# Mutating a minibinder against Helicobacter CutA

The target was the divalent-cation tolerance protein CutA from Helicobacter.

Target sequence: MRLMLLQTTTTESNAKLLIEIALQSRLCPCIQQTQIQSSYVWKKDSNFSQIVSEAEVLLNFKVFKKDFKKLKKDLLENHAYELPEIVGIKLYKVSREYKKWCKNAFLDNLE

Starting binder, the first parent: MRRFLSEEGRRRQAENTLRFAVRIFRERYRELERRGELTPENLARLFEMFARMLRLVAEAMRQ

Predicted complex (target, then binder):
């Protein structure tokens, strides 16, 4: 059973929603968020692009490979951006006790 | 990477979140029923989770 990272970027308010969705779905027991500055190219007019810089929230969802597609679907359906960035990252090594905790995180009811 | 949803897209996203919340509510209700744990207290907690998700959608729509 391979633990992965699903990574996306979004707004502050949408981050709260995506976190709730992931936890309530029981697909992802652990999420980290951090505030980031993003820089990217975006179309200005027919002949030019411009560099855009803005603050965003980076979300890292711990998810097993078997559940990745379902979590991705739930997050995409509820994402604030028209073209959301979703990246899957394979984890080379995960501490044994942490991975065991992830497997068993939803055995009890979530209040 | 950004391009914010249109008004139509935001409405669709709100509908998707409502559908998700209803799905989770139904799943949890059935689990409680199977366990014989369908008490007023557990139902109140389930409705609180549902309301929390709706408030998060409303907050996001005010952007």
């Amino acid at each position: 059973m391979r633990l992965m990272l699903l990574q996306t970027t979004t707004t502050e308010s949408n981050a709260k929603l995506l976190i709730e969705i992931a936890l309530q779905s029981r697909l992802c027991p652990c999420i980290q968020q951090t505030q980031i500055q993003s820089s990217y190219v975006w179309k200005k007019d027919s002949n030019f692009s411009q560099i855009v810089s803005e603050a965003e929230v980076l979300l890292n969802f711990k998810v097993f490979k078997k559940d990745f597609k379902k979590l991705k679907k739930d997050l995409l359906e509820n994402h604030a951006y028209e073209l959301p960035e979703i990246v899957g990252i394979k984890l080379y090594k995960v501490s044994r006790e942490y991975k065991k905790w992830c497997k068993n995180a939803f055995l009890d009811n979530l209040e | 990477m950004r391009r914010f949803l249109s008004e139509e897209g935001r409405r669709r996203q709100a509908e998707n979140t409502l559908r998700f919340a209803v799905r989770i509510f139904r799943e949890r209700y059935r689990e409680l029923e199977r366990r014989g744990e369908l008490t007023p207290e557990n139902l109140a907690r389930l409705f609180e989770m549902f309301a929390r998700m709706l408030r998060l959608v409303a907050e996001a729509m005010r952007q």

Nothing was measured in the laboratory; every structure and outcome below is a computational prediction.

## 1. F4P

With F4P, predicted binding stayed about level with the parent's. F4, in the binder's N-terminal loop, had packed against target T11 and Y81, whereas proline only grazed target A80 and E82. The aromatic ring therefore appeared dispensable. The parent was retained.

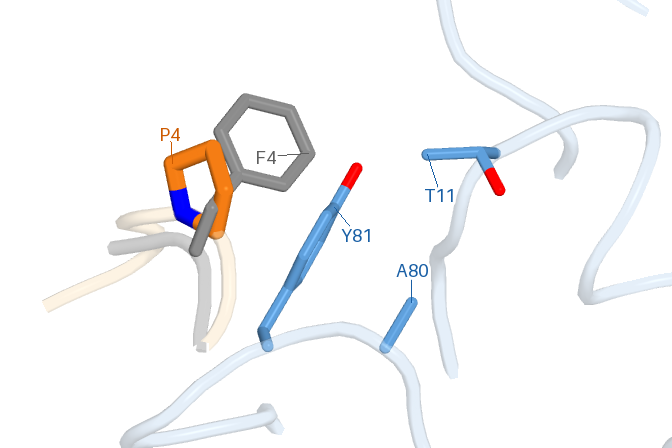
F4P near target T11, A80 and Y81, with the old side chain in gray, the new one in orange and target residues in blue. Only one of the repeated predictions is pictured each time, with dashes for its possible hydrogen bonds; the description keeps to bonds found in a majority of the models.

## 2. F50V

Carrying F50V, the binder was predicted to hold the target more tightly. Neither side chain at this helix 2 position made a lasting target contact, and a few interactions elsewhere disappeared, including the salt bridge from binder E59 to target K16. The contacts did not explain the gain, although a smaller residue may have let the binder's helices settle differently. This mutant became the parent.

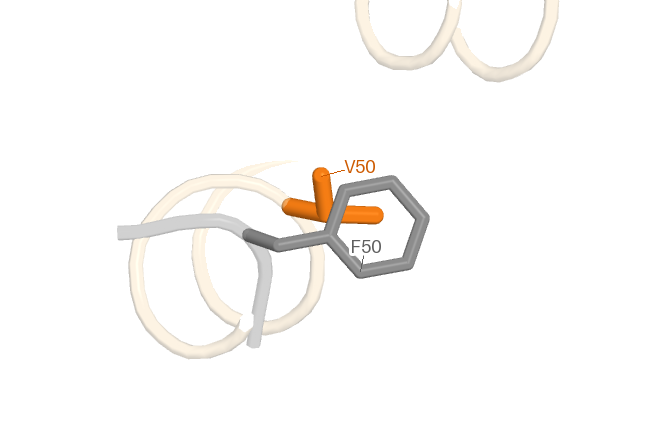
F50V, with no target residue close enough to be drawn.

## 3. N16H

The N16H mutant's predicted affinity was lower than the parent's. In binder helix 1, N16 had packed against target E77 and hydrogen-bonded to its backbone. Histidine kept the packing but lost the bond, and binder L56 lost contact with target E20. The small amide probably met the backbone at an angle the ring could not match. The mutation was discarded.

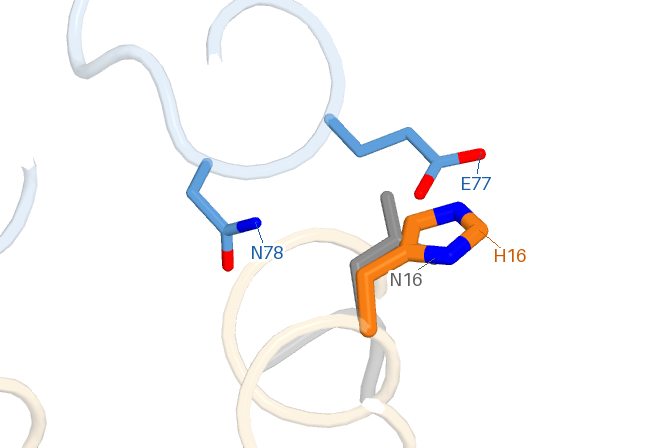
N16H beside target E77 and N78.

## 4. A60V

The modelled interaction gained strength with A60V. Late in binder helix 2, alanine had touched target S13 and N14; valine kept both and also reached L17. Binder E59 regained its salt bridge to target K16. Valine's two extra methyl groups plausibly filled spare room beside the target leucine. A60V joined F50V in the parent.

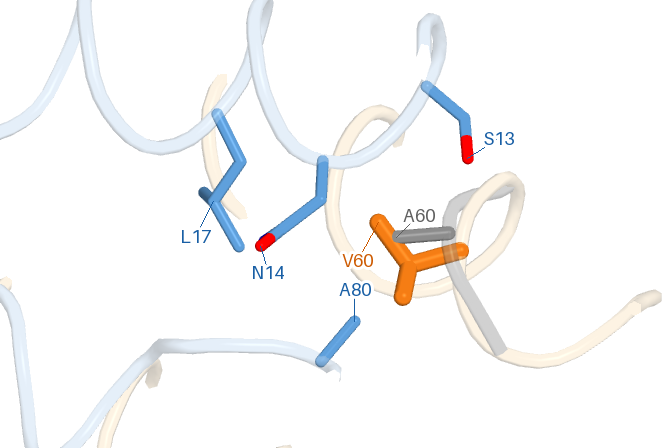
A60V among target S13, N14, L17 and A80.

## 5. L56Y

L56Y weakened the predicted complex. Tyrosine in binder helix 2 lay against the same target residues as leucine had: K16, L17 and E20. Its neighbors shifted, however, with binder M53, V57 and E59 losing packing contacts while T17 and I24 gained some. The larger ring may have disturbed the seating of helix 2. Leucine was kept.

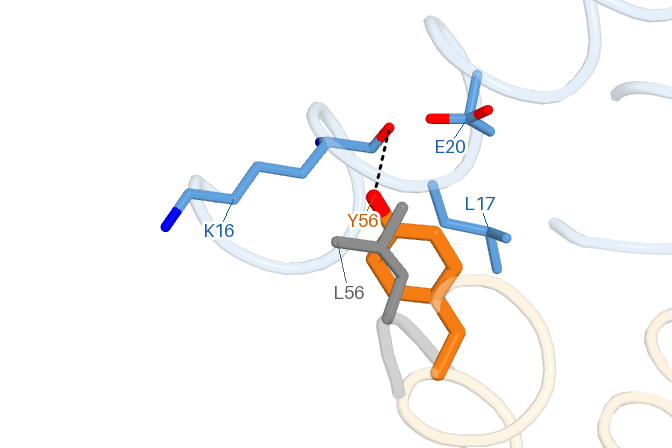
L56Y against target K16, L17 and E20.

## 6. Q63N

Predicted binding changed little with Q63N. The binder's C-terminal glutamine had hydrogen-bonded to target S13, which asparagine, one methylene shorter, scarcely reached. A bond at an exposed chain end competes with water and may have been worth little. The parent stood.

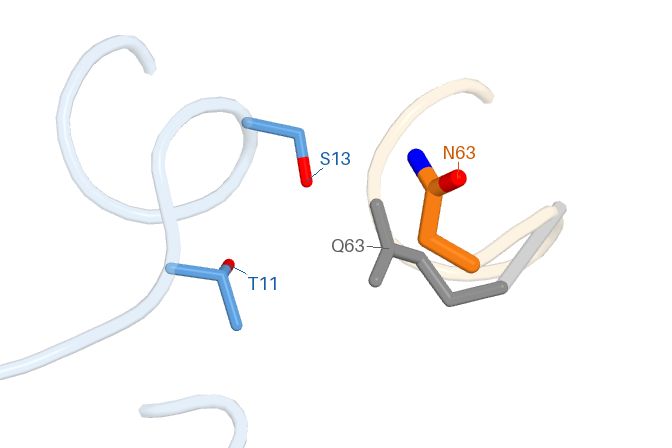
Q63N near target T11 and S13.

## 7. R2K

With R2K in place, the binder was expected to bind about as before. In the N-terminal loop, R2 had packed against target Y40, E54, E56 and Y81, with a salt bridge to E54 and a hydrogen bond to Y81. Lysine kept the charge but only brushed target W42, Y81, E82 and L83. Despite its many contacts, the arginine seemed to contribute little. R2K was not carried forward.

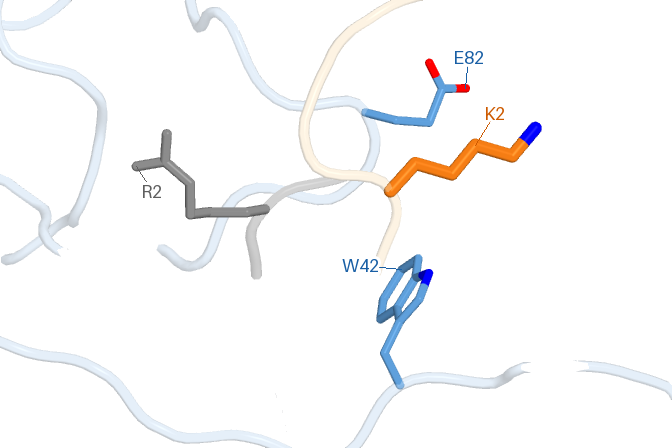
R2K near target W42 and E82, with the old binder laid onto the new pose.

## 8. F4Y

The computed affinity of F4Y was roughly that of the parent. Tyrosine kept the loop's contact with target Y81 but lost T11. Meanwhile, binder R3 gained a hydrogen bond to target Y40 and a salt bridge to E54, suggesting that the loop had more than one workable arrangement. The parent was unchanged.

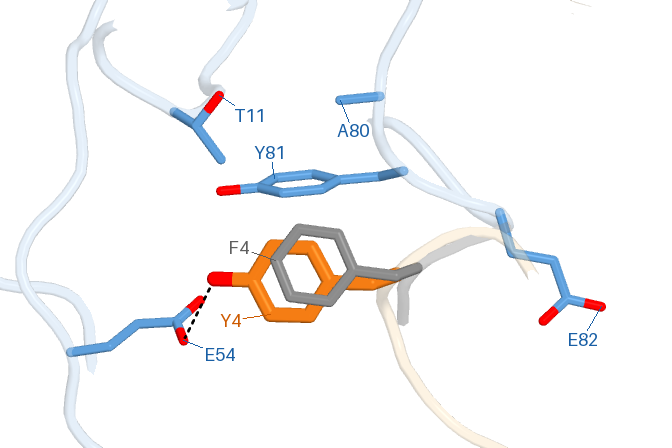
F4Y with target T11, E54, A80, Y81 and E82.

## 9. R2E and L56I

The double mutant R2E/L56I made a weaker predicted interaction than the parent. Glutamate at loop position 2 gave up the arginine's contacts, although binder R3 took over target Y40 and E54. In helix 2, isoleucine kept only target L17 of leucine's three partners, and binder V60 lost target N14 and L17. Either a negative charge near an acidic patch or poorer helix packing could have been responsible, as neither mutation was tested alone. Both were dropped.

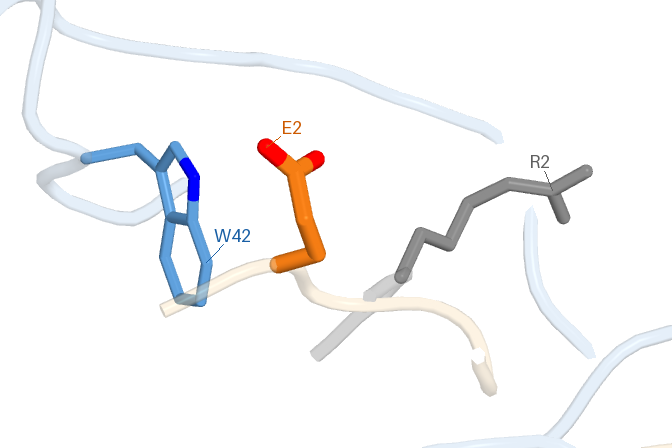
R2E near target W42, with the old binder laid onto the new pose.

## 10. M49E and E59Q

Together, M49E and E59Q greatly weakened the modelled complex. Both lay in binder helix 2. M49 had packed against target Q24, which glutamate hardly touched. E59 had packed against target S13 and formed a salt bridge with K16, whereas neutral glutamine held no stable contact. Binder V57 and V60 also lost packing. The helix may have loosened at two points, but the cost could not be divided between the mutations. Neither was kept.

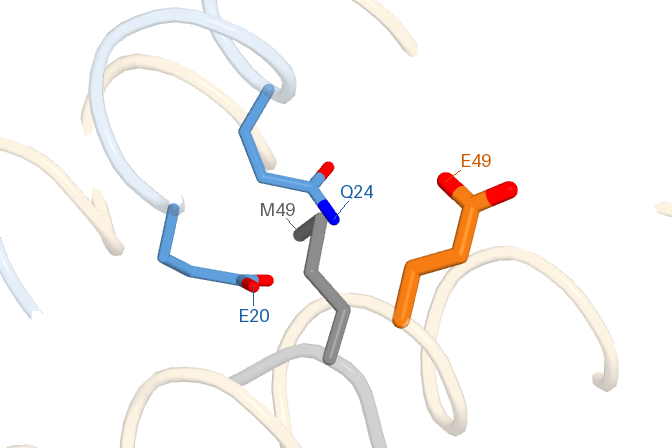
M49E near target E20 and Q24.

## 11. F20E and L56A

Predicted binding fell sharply with F20E and L56A. In the parent, F20 of helix 1 had rested on target I21, S25 and D74, and L56 of helix 2 on target K16, L17 and E20. The mutant could not be placed reliably on the target, so its contacts were unknown. Removing two hydrophobic side chains, while putting a carboxylate near target D74, probably undermined the center of the interface, though their separate effects were unresolved. The pair was rejected.

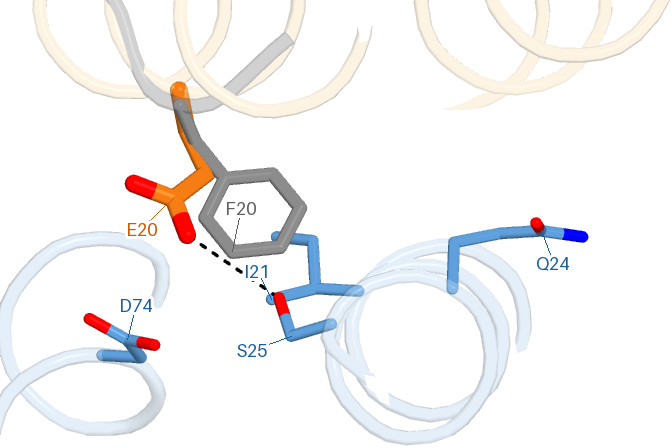
F20E with target I21, Q24, S25 and D74.

## 12. R2Y

Bearing R2Y, the binder was predicted to bind much as the parent did. Tyrosine lost the arginine's network and made only glancing contact with target W42. Binder R3 again engaged target Y40 and E54, which may have compensated. Position 2 thus did not seem to need a positive charge. The parent remained.

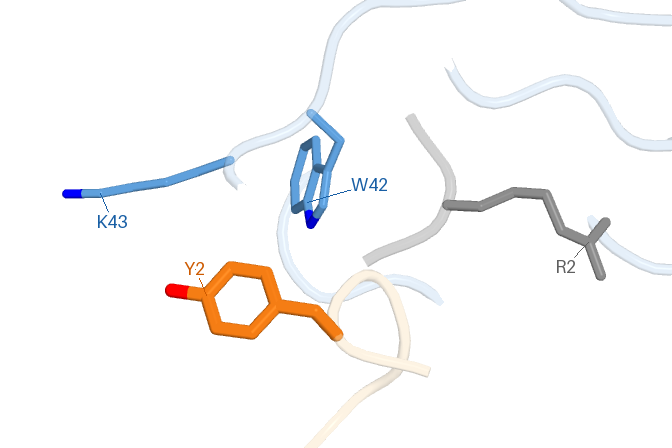
R2Y near target W42 and K43, with the old binder laid onto the new pose.

## 13. L5K

L5K had about the same predicted affinity as the parent. Lysine preserved this loop residue's main-chain hydrogen bond with target A80 and its packing against Y81 and E82. It lost the packing on A80 but added a hydrogen bond to the backbone of target H79. Its long aliphatic stem probably stood in for leucine. The binder's E59 salt bridge to target K16 also lapsed. The mutation was not retained.

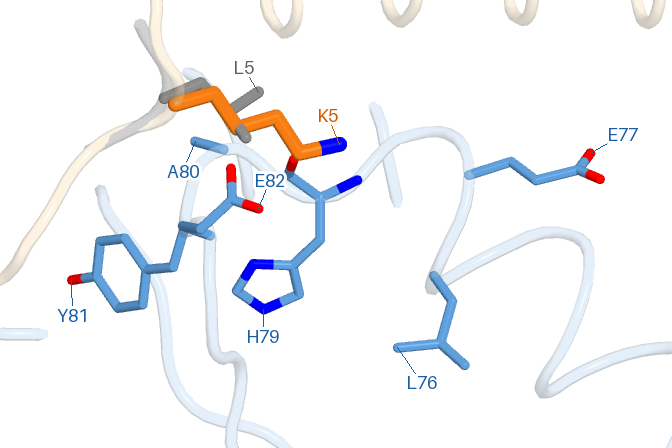
L5K with target L76, E77, H79, A80, Y81 and E82.

## 14. I24L

The modelled interaction lost strength with I24L. Isoleucine in binder helix 1 had only skimmed target Q24 and S25, and leucine packed against both. Yet binder F20 lost target S25, binder R23 lost its salt bridge to target D74, and binder R28 lost a hydrogen bond to target Q24. Closer local packing apparently came at the expense of neighboring interactions. Isoleucine stayed.

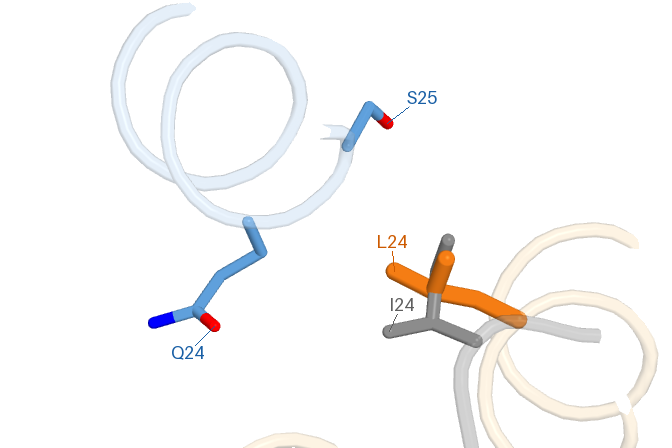
I24L beside target Q24 and S25.

## 15. M1R and V57Q

With M1R and V57Q, the predicted complex strengthened. The binder's N-terminal methionine had packed against target Y40, W42 and L83, whereas arginine found no steady partner. In helix 2, glutamine only grazed target L17, against which valine had packed. Binder R3, however, gained packing on target Y40 and salt bridges to E54 and E56. That rearrangement may have helped, although similar R3 contacts had appeared earlier without a gain. Neither mutation could be credited alone, and both entered the parent.

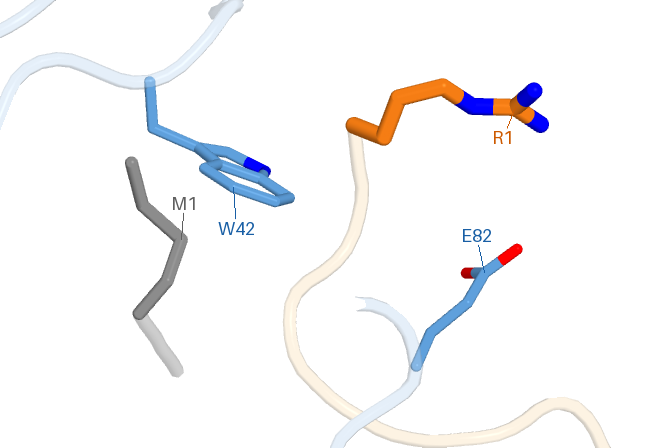
M1R near target W42 and E82, with the old binder laid onto the new pose.

## 16. Q63N

In the new parent, Q63N again left predicted binding about the same. The terminal glutamine now hydrogen-bonded to target T11 and S13, and asparagine kept only the bond to S13. Binder L5 also lost its main-chain bond with target A80. Side-chain length at the C-terminus still seemed to matter little, and glutamine was retained.

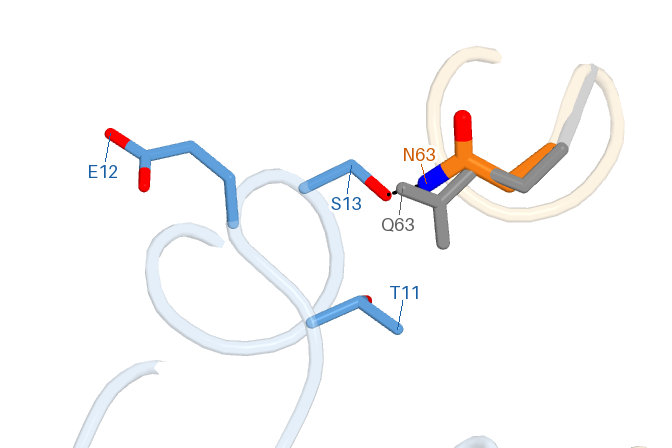
Q63N near target T11, E12 and S13.

## 17. F20Y

With F20Y, the binder was predicted to hold the target more loosely. Tyrosine kept the helix 1 packing against target I21, S25 and D74 and added hydrogen bonds to the backbone of I21 and S25. The contacts alone did not account for the loss; perhaps burying the hydroxyl cost more than its bonds repaid. The mutation was discarded.

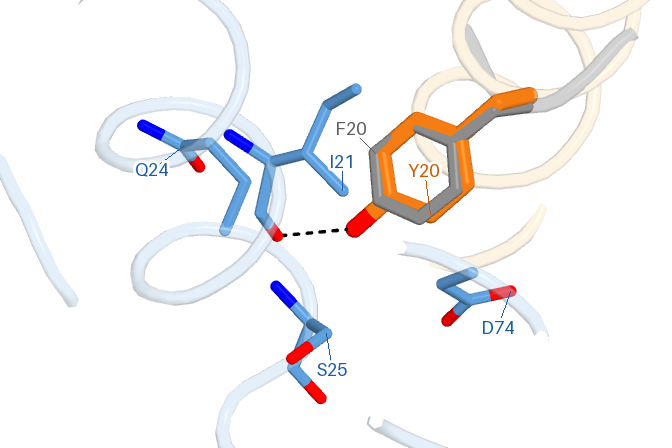
F20Y among target I21, Q24, S25 and D74.

## The final design

The best design was mutant 15, which combined M1R, F50V, V57Q and A60V. It was predicted to bind far better than the starting binder, and its interface was modelled with confidence.

Final sequence: RRRFLSEEGRRRQAENTLRFAVRIFRERYRELERRGELTPENLARLFEMVARMLRLQAEVMRQ

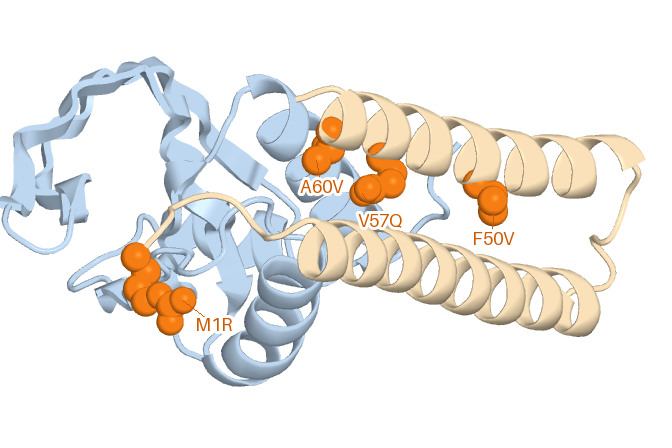
The final complex, with the target in pale blue, the binder in pale orange and side chains that differ from the start as orange spheres.

## What the target wants from a binder

The predictions favored nonpolar side chains of the right size against the target helix running from S13 to S25. Binder F20 covered target I21 and S25, L56 lay across target K16, L17 and E20, and V60 reached target L17. Tyrosine at binder position 20 or 56 and leucine at 24 were disfavored. Away from the contact surface, valine was preferred to phenylalanine at binder position 50.

Polar contacts surrounded this center. The predictions favored asparagine over histidine at binder position 16, facing the backbone of target E77. The final model also paired binder R3 with target E54 and E56, R23 with D74, E31 with R26, R52 with E20 and E59 with K16, although none of these salt bridges was tested alone. The double mutations to avoid most were F20E/L56A and M49E/E59Q.

Binder positions 2, 4, 5 and 63 tolerated the single mutations tried. Overall, the predictions favored a close fit along the two binder helices over added contacts that displaced their neighbors.